# Designing a minibinder for a Xenorhabdus tail fiber assembly protein

The surface covered by the binder is a largely helical face of a tail fiber assembly protein from Xenorhabdus. It displays arginines, lysines and glutamates around a methionine, a valine and a tyrosine. A 90-residue minibinder lays two helices against it. All structures and binding changes here are computed predictions, not experimental observations.

Target sequence: MRIAGPDGLPAWGSIPPPTPEQLKQQAESQKRQLMNIAREKIDICQDAVDLDIATDAEKSSLAEWRKYRVLLYRVDCSTAPDIAWPEQPK

Starting binder: SESKELKEFKQDAIDGLEILIDLARAGDDEEIFKELIKDLANKFKAEAGSGYKDELIDILEKMIDQARKEGVSDSDLQDLIDLLEEIKSS

Each step edits the binder and compares the result with the parent sequence, meaning the best design so far.

## The binder's first helix and its neighbour

Problem 1. Does changing glutamate 18 to aspartate affect how the binder binds the target?

Solution. It doesn't appear to in the prediction, so the parent sequence stays. On the first helix, Glu18 forms salt bridges with target Arg39 and Arg69, which the shorter aspartate only grazes. Keeping a negative charge nearby may be enough.

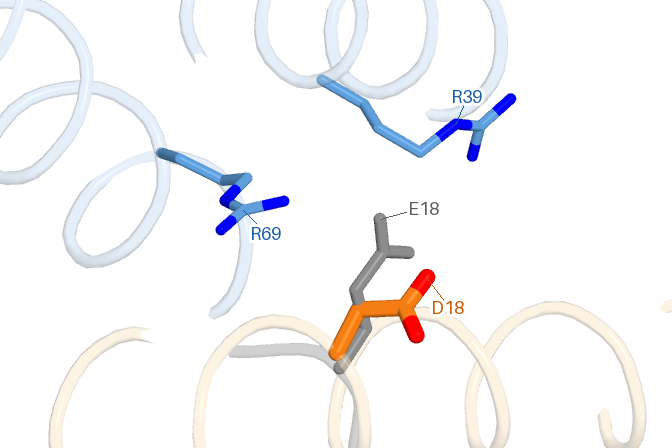
Glutamate 18 to aspartate beside target Arg39 and Arg69, with the old side chain gray, the new one orange and target residues blue. These views use one predicted model apiece and draw its polar contacts as dashes; the text counts only contacts that most of the models share.

Problem 2. Is the leucine 23 to asparagine variant predicted to bind more strongly?

Solution. No, it appears to bind far more weakly and is dropped. Leu23 rests against target Val70, whereas asparagine finds no lasting partner. Binder Asp12, Glu18 and Asp22 also lose contacts, suggesting that a polar group at this greasy spot unsettles the first helix.

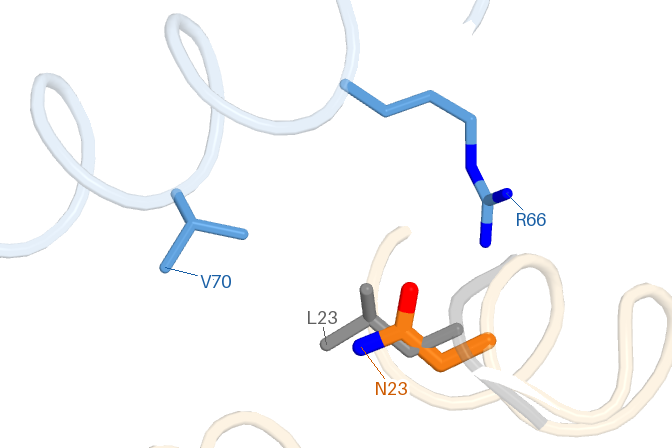
Leucine 23 to asparagine near target Arg66 and Val70.

Problem 3. What does aspartate 12 to histidine do to complex formation?

Solution. Complex formation is predicted to be favoured, and His12 is carried forward. Both residues lie against target Tyr73 and hydrogen-bond to it, including through the backbone. Binder Leu23 and Ala26 actually lose contacts, so the contacts do not explain the gain.

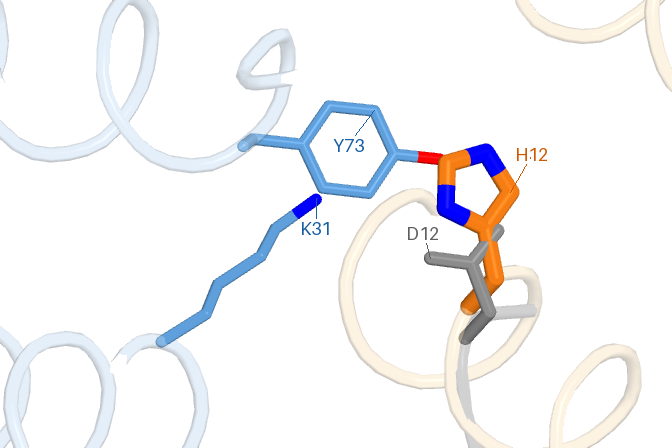
Aspartate 12 to histidine near target Lys31 and Tyr73.

Problem 4. Would the leucine 40 to glycine variant bind more weakly than the parent sequence, or more strongly?

Solution. Much more weakly, the model predicts, so it is discarded. Leu40, on the second helix, just brushes target Tyr73, and glycine loses even that. A new salt bridge from binder Lys4 to target Glu21 does not compensate. Glycine probably leaves a cavity and loosens the helix.

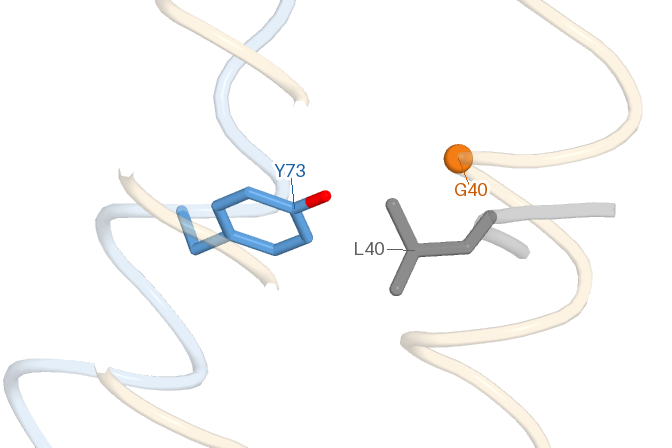
Leucine 40 to glycine near target Tyr73.

## Across the two contact helices

Problem 5. Do lysine 4 to arginine, isoleucine 32 to leucine and leucine 36 to alanine together affect binding?

Solution. They seem to: predicted binding improves greatly, and all three enter the parent sequence. Lys4 only skims target Gln25, but Arg4 forms a salt bridge with target Glu21. Leu32 keeps isoleucine's contact with target Val70 and adds Arg66 and Lys67. Ala36 gives up leucine's contact with target Tyr73, while binder Asp39 settles against that ring and His12 loosens its hold. The smaller alanine may let the helix sit closer, but no single edit can take the credit.

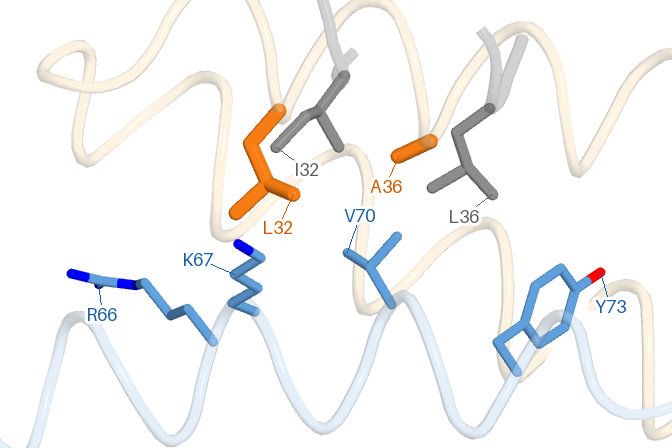
Isoleucine 32 to leucine and leucine 36 to alanine beside target Arg66, Lys67, Val70 and Tyr73.

Problem 6. Is a variant with glutamate 8 to tyrosine, glutamate 18 to lysine and aspartate 39 to serine predicted to bind more strongly?

Solution. No, it appears far weaker and is set aside. Tyr8 loses glutamate's links to target Lys24 and Gln25, and Lys18 loses the salt bridges to target Arg39 and Arg69. Ser39 holds target Arg74 by a hydrogen bond in place of a salt bridge, and the binder moves. Removing so much negative charge opposite a positive surface is a plausible cause.

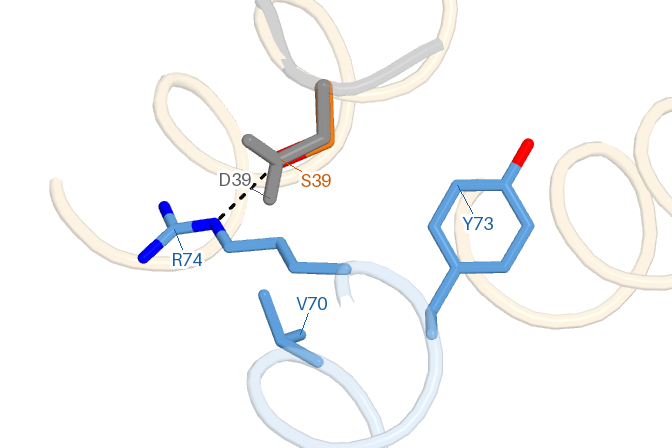
Aspartate 39 to serine near target Val70, Tyr73 and Arg74.

Problem 7. How does glutamate 8 to asparagine bear on complex formation?

Solution. It is predicted to leave it unaffected, and Glu8 stays. Glutamate bonds with target Lys24 and Gln25 but sits close to the like charge of target Glu28. Asparagine hydrogen-bonds to Glu28 instead, so lost attraction and relieved repulsion may cancel.

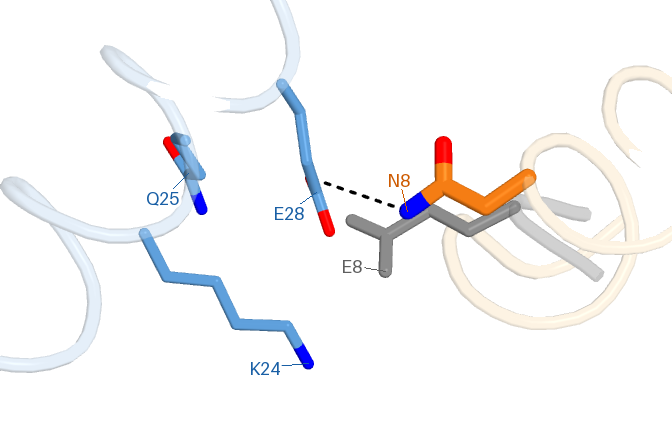
Glutamate 8 to asparagine among target Lys24, Gln25 and Glu28.

Problem 8. Would the alanine 26 to glutamine variant bind more weakly or more strongly?

Solution. More weakly, by prediction, so alanine remains. Ala26 hardly reaches target Arg66, while glutamine leans on it and hydrogen-bonds to target Gln46. The added contacts leave the loss unexplained, though confining a flexible polar side chain can be costly.

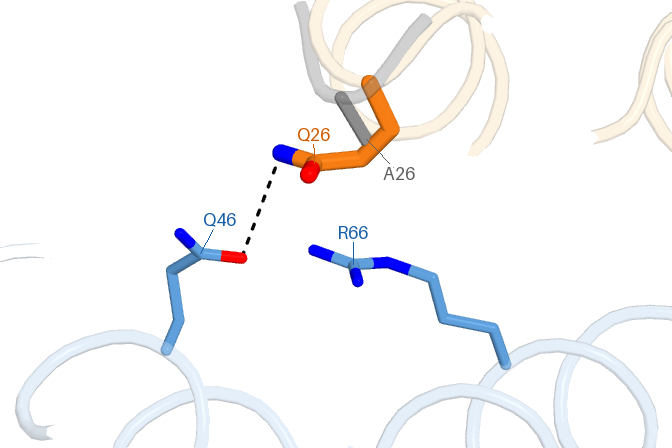
Alanine 26 to glutamine beside target Gln46 and Arg66.

Problem 9. Do glutamate 8 to tyrosine, histidine 12 to arginine and alanine 13 to leucine together affect binding?

Solution. They seem to: predicted binding weakens, and none is kept. Tyr8 trades glutamate's bonds to target Lys24 and Gln25 for contact with Glu28. Arg12 turns histidine's hydrogen bond with target Glu28 into a salt bridge, and position 13 stays out of contact. The new charge pair does not ensure a gain, and the loss cannot be assigned to one edit.

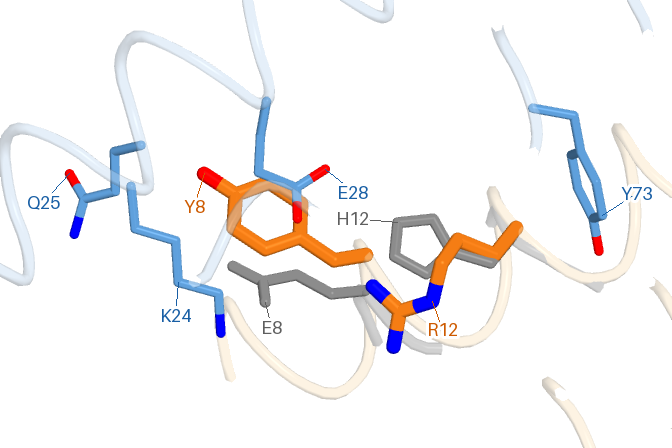
Glutamate 8 to tyrosine and histidine 12 to arginine near target Lys24, Gln25, Glu28 and Tyr73.

## The third helix and the central contacts

Problem 10. Is the isoleucine 64 to leucine variant predicted to bind more strongly?

Solution. No, it appears comparable, and the parent sequence stands. Neither side chain engages the target from the third helix, which presumably accommodates both similar shapes.

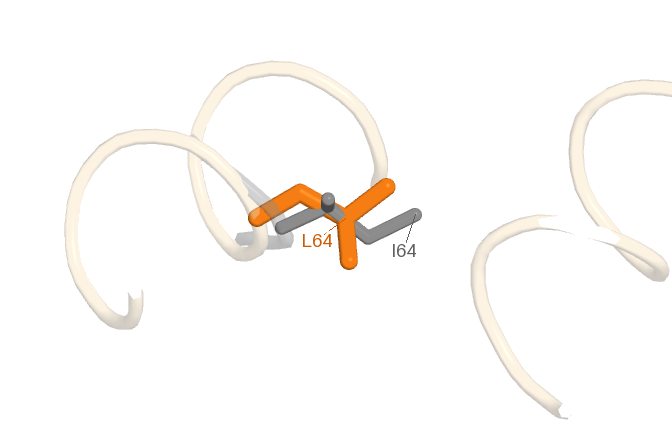
Isoleucine 64 to leucine, with no target residue close enough to draw.

Problem 11. What does histidine 12 to tyrosine do to complex formation?

Solution. Complex formation is predicted to be disfavoured, so His12 stays. Tyrosine keeps the backbone hydrogen bond to target Tyr73 and lies against its ring, but loses histidine's bond to target Glu28. Binder Leu32 and Asp39 also lose contacts, so the larger ring may disturb the second helix's seating.

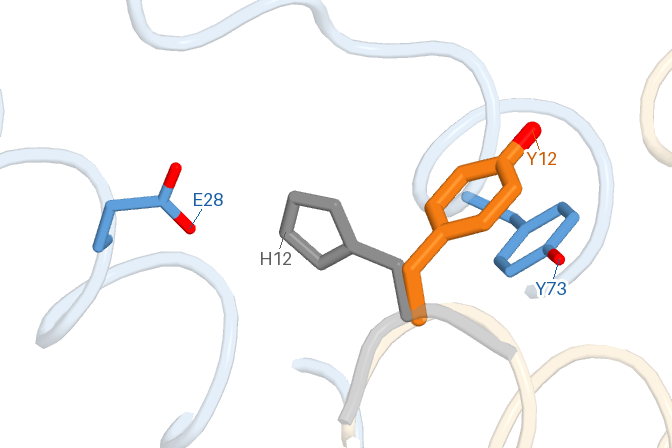
Histidine 12 to tyrosine near target Glu28 and Tyr73.

Problem 12. Would the aspartate 22 to tyrosine variant bind more weakly or more strongly?

Solution. Far more weakly, according to the model, and it is dropped. Asp22 forms salt bridges with target Arg66 and Arg69, whereas tyrosine merely rests on Arg66. The binder repositions, and its Glu8 loses target Lys24 and Gln25. A compact acid between these arginines seems to anchor the first helix.

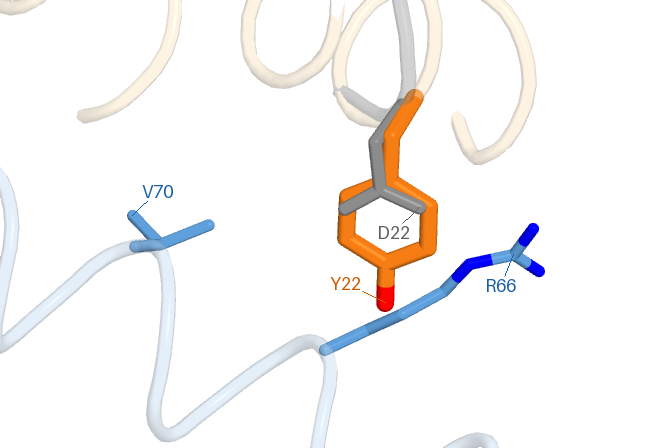
Aspartate 22 to tyrosine near target Arg66 and Val70, with the old binder overlaid on the new pose.

Problem 13. Does glutamate 35 to lysine affect binding?

Solution. It seems to: predicted binding weakens sharply, and glutamate is retained. On the second helix, Glu35 forms a salt bridge with target Arg74. Lysine still touches that arginine but shares its charge. The likely repulsion may explain why the binder shifts and its distant Glu8 loses its partners.

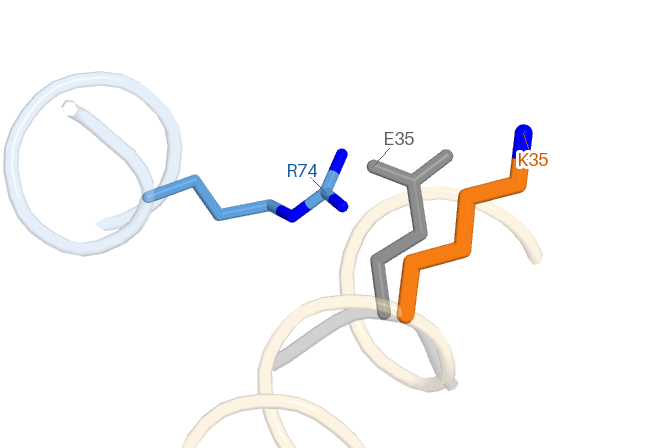
Glutamate 35 to lysine beside target Arg74, with the old binder overlaid on the new pose.

Problem 14. Is a variant with histidine 12 to isoleucine, glycine 16 to leucine and glutamate 35 to lysine predicted to bind more strongly?

Solution. No, it appears weaker and is not kept. Ile12 loses histidine's bonds to target Glu28 and Tyr73, while Leu16 presses on the Tyr73 that glycine only brushed. Lys35 swaps the salt bridge to target Arg74 for a backbone hydrogen bond with Tyr73. The binder moves, and its Asp29 takes up Arg74. This may soften the loss seen with Lys35 alone.

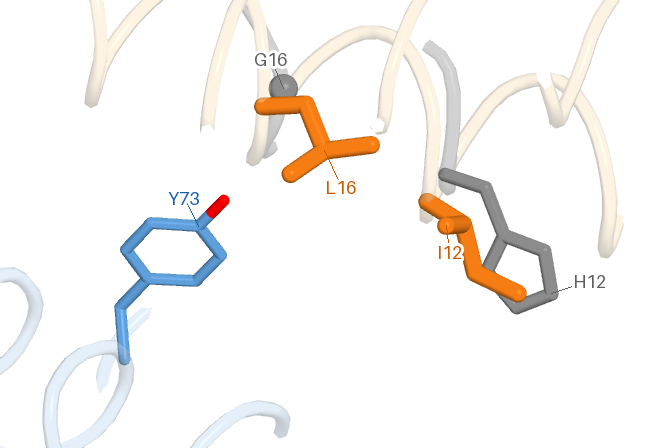
Histidine 12 to isoleucine and glycine 16 to leucine near target Tyr73, with the old binder overlaid on the new pose.

## Around Tyr73 and the binder's amino terminus

Problem 15. How does leucine 40 to isoleucine bear on complex formation?

Solution. Complex formation is predicted to be favoured, and Ile40 joins the parent sequence. Leucine scarcely meets target Tyr73, but isoleucine sits against it. Together with the glycine result, this suggests that the site needs hydrophobic bulk, and that branching nearer the backbone places it better.

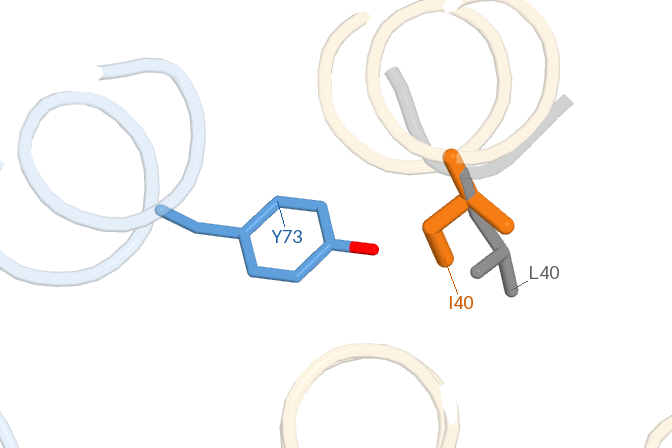
Leucine 40 to isoleucine beside target Tyr73.

Problem 16. Would the serine 3 to glutamate variant bind more weakly or more strongly?

Solution. Probably neither: the predictions are roughly equal, and serine stays. Both residues sit in the binder's opening loop without a lasting target partner, so the added charge seems to matter little.

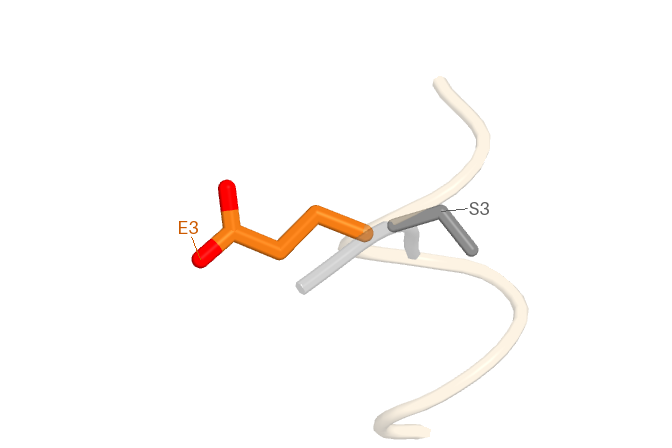
Serine 3 to glutamate, with no target residue close enough to draw.

Problem 17. Does aspartate 39 to alanine affect binding?

Solution. It doesn't appear to in the model, so Asp39 remains. Alanine loses the salt bridge to target Arg74 but still nestles against Tyr73 and Arg74. With binder Glu35 also serving that arginine, the charge at position 39 may be redundant.

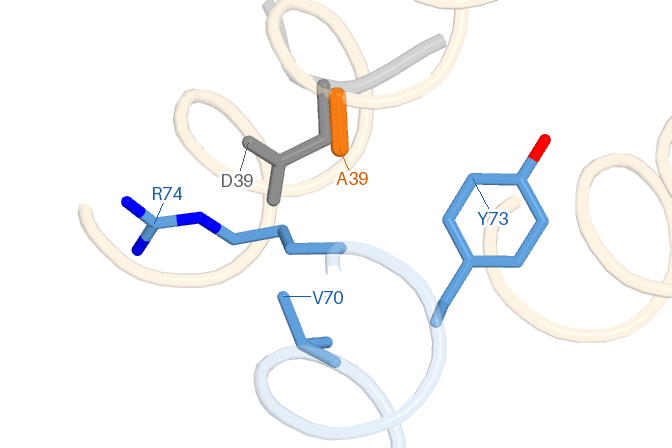
Aspartate 39 to alanine beside target Val70, Tyr73 and Arg74.

Problem 18. Is the histidine 12 to aspartate variant predicted to bind more strongly?

Solution. No, it appears comparable, and histidine stays. Aspartate exchanges the backbone hydrogen bond to target Tyr73 for a salt bridge with target Lys31. Histidine was preferred in step 3, so its advantage seems to depend on the surrounding sequence, which has since changed.

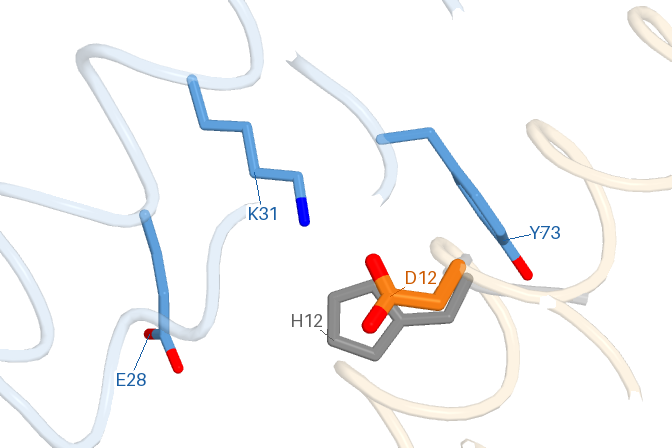
Histidine 12 to aspartate among target Glu28, Lys31 and Tyr73.

Problem 19. What does glutamate 8 to histidine do to complex formation?

Solution. Complex formation is predicted to be strongly disfavoured, and the edit is discarded. Histidine loses the salt bridge to target Lys24 and finds no replacement, while binder His12, Leu23 and Leu32 also lose contacts. Asparagine was tolerated without that bridge, so the trouble may be a ring that cannot join the local polar network.

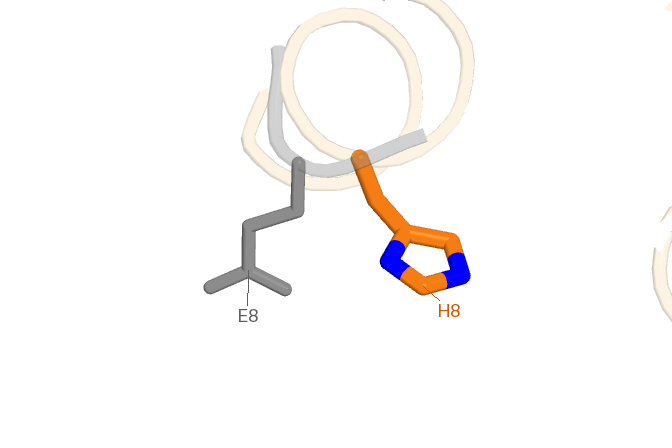
Glutamate 8 to histidine, with the old binder overlaid on the new pose and no target residue close enough to draw.

## The whole interface

The best design comes from step 15 and carries Arg4, His12, Leu32, Ala36 and Ile40. It is predicted to bind far better than the starting binder, with a confidently modelled interface.

Final binder: SESRELKEFKQHAIDGLEILIDLARAGDDEELFKEAIKDIANKFKAEAGSGYKDELIDILEKMIDQARKEGVSDSDLQDLIDLLEEIKSS

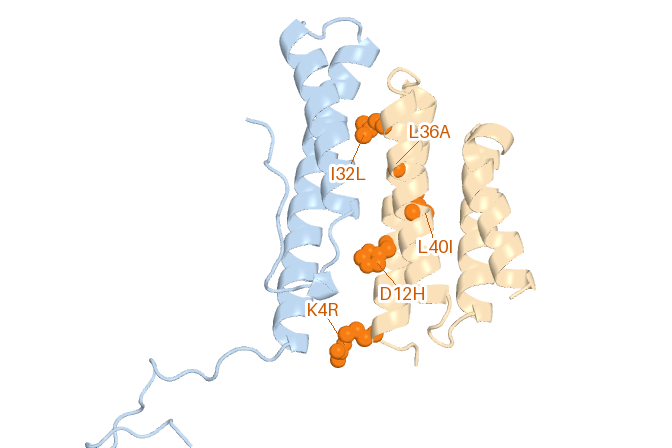
The final complex, with the target pale blue, the binder pale orange and side chains that differ from the start as orange spheres.

The predictions favor acids facing the target's arginines, above all binder Asp22 against Arg66 and Arg69, and binder Glu35 against Arg74. Binder Asp15 and Glu18 extend this pattern, although position 18 tolerates aspartate and position 39 can shed its charge.

They also favor close hydrophobic contact along target Arg66, Val70 and Tyr73, supplied by binder Ile19, Leu23, Leu32 and Ile40. Leu32, Ala36 and Arg4 are supported only as a group. Binder position 8 suits glutamate or asparagine, position 12 histidine or, in the final setting, aspartate, and position 26 alanine over glutamine.

The changes to avoid in the binder, on these predictions, are a positive charge at 35, tyrosine at 12 or 22, a ring at 8, a polar residue such as asparagine at 23, and loss of the side chain at 40.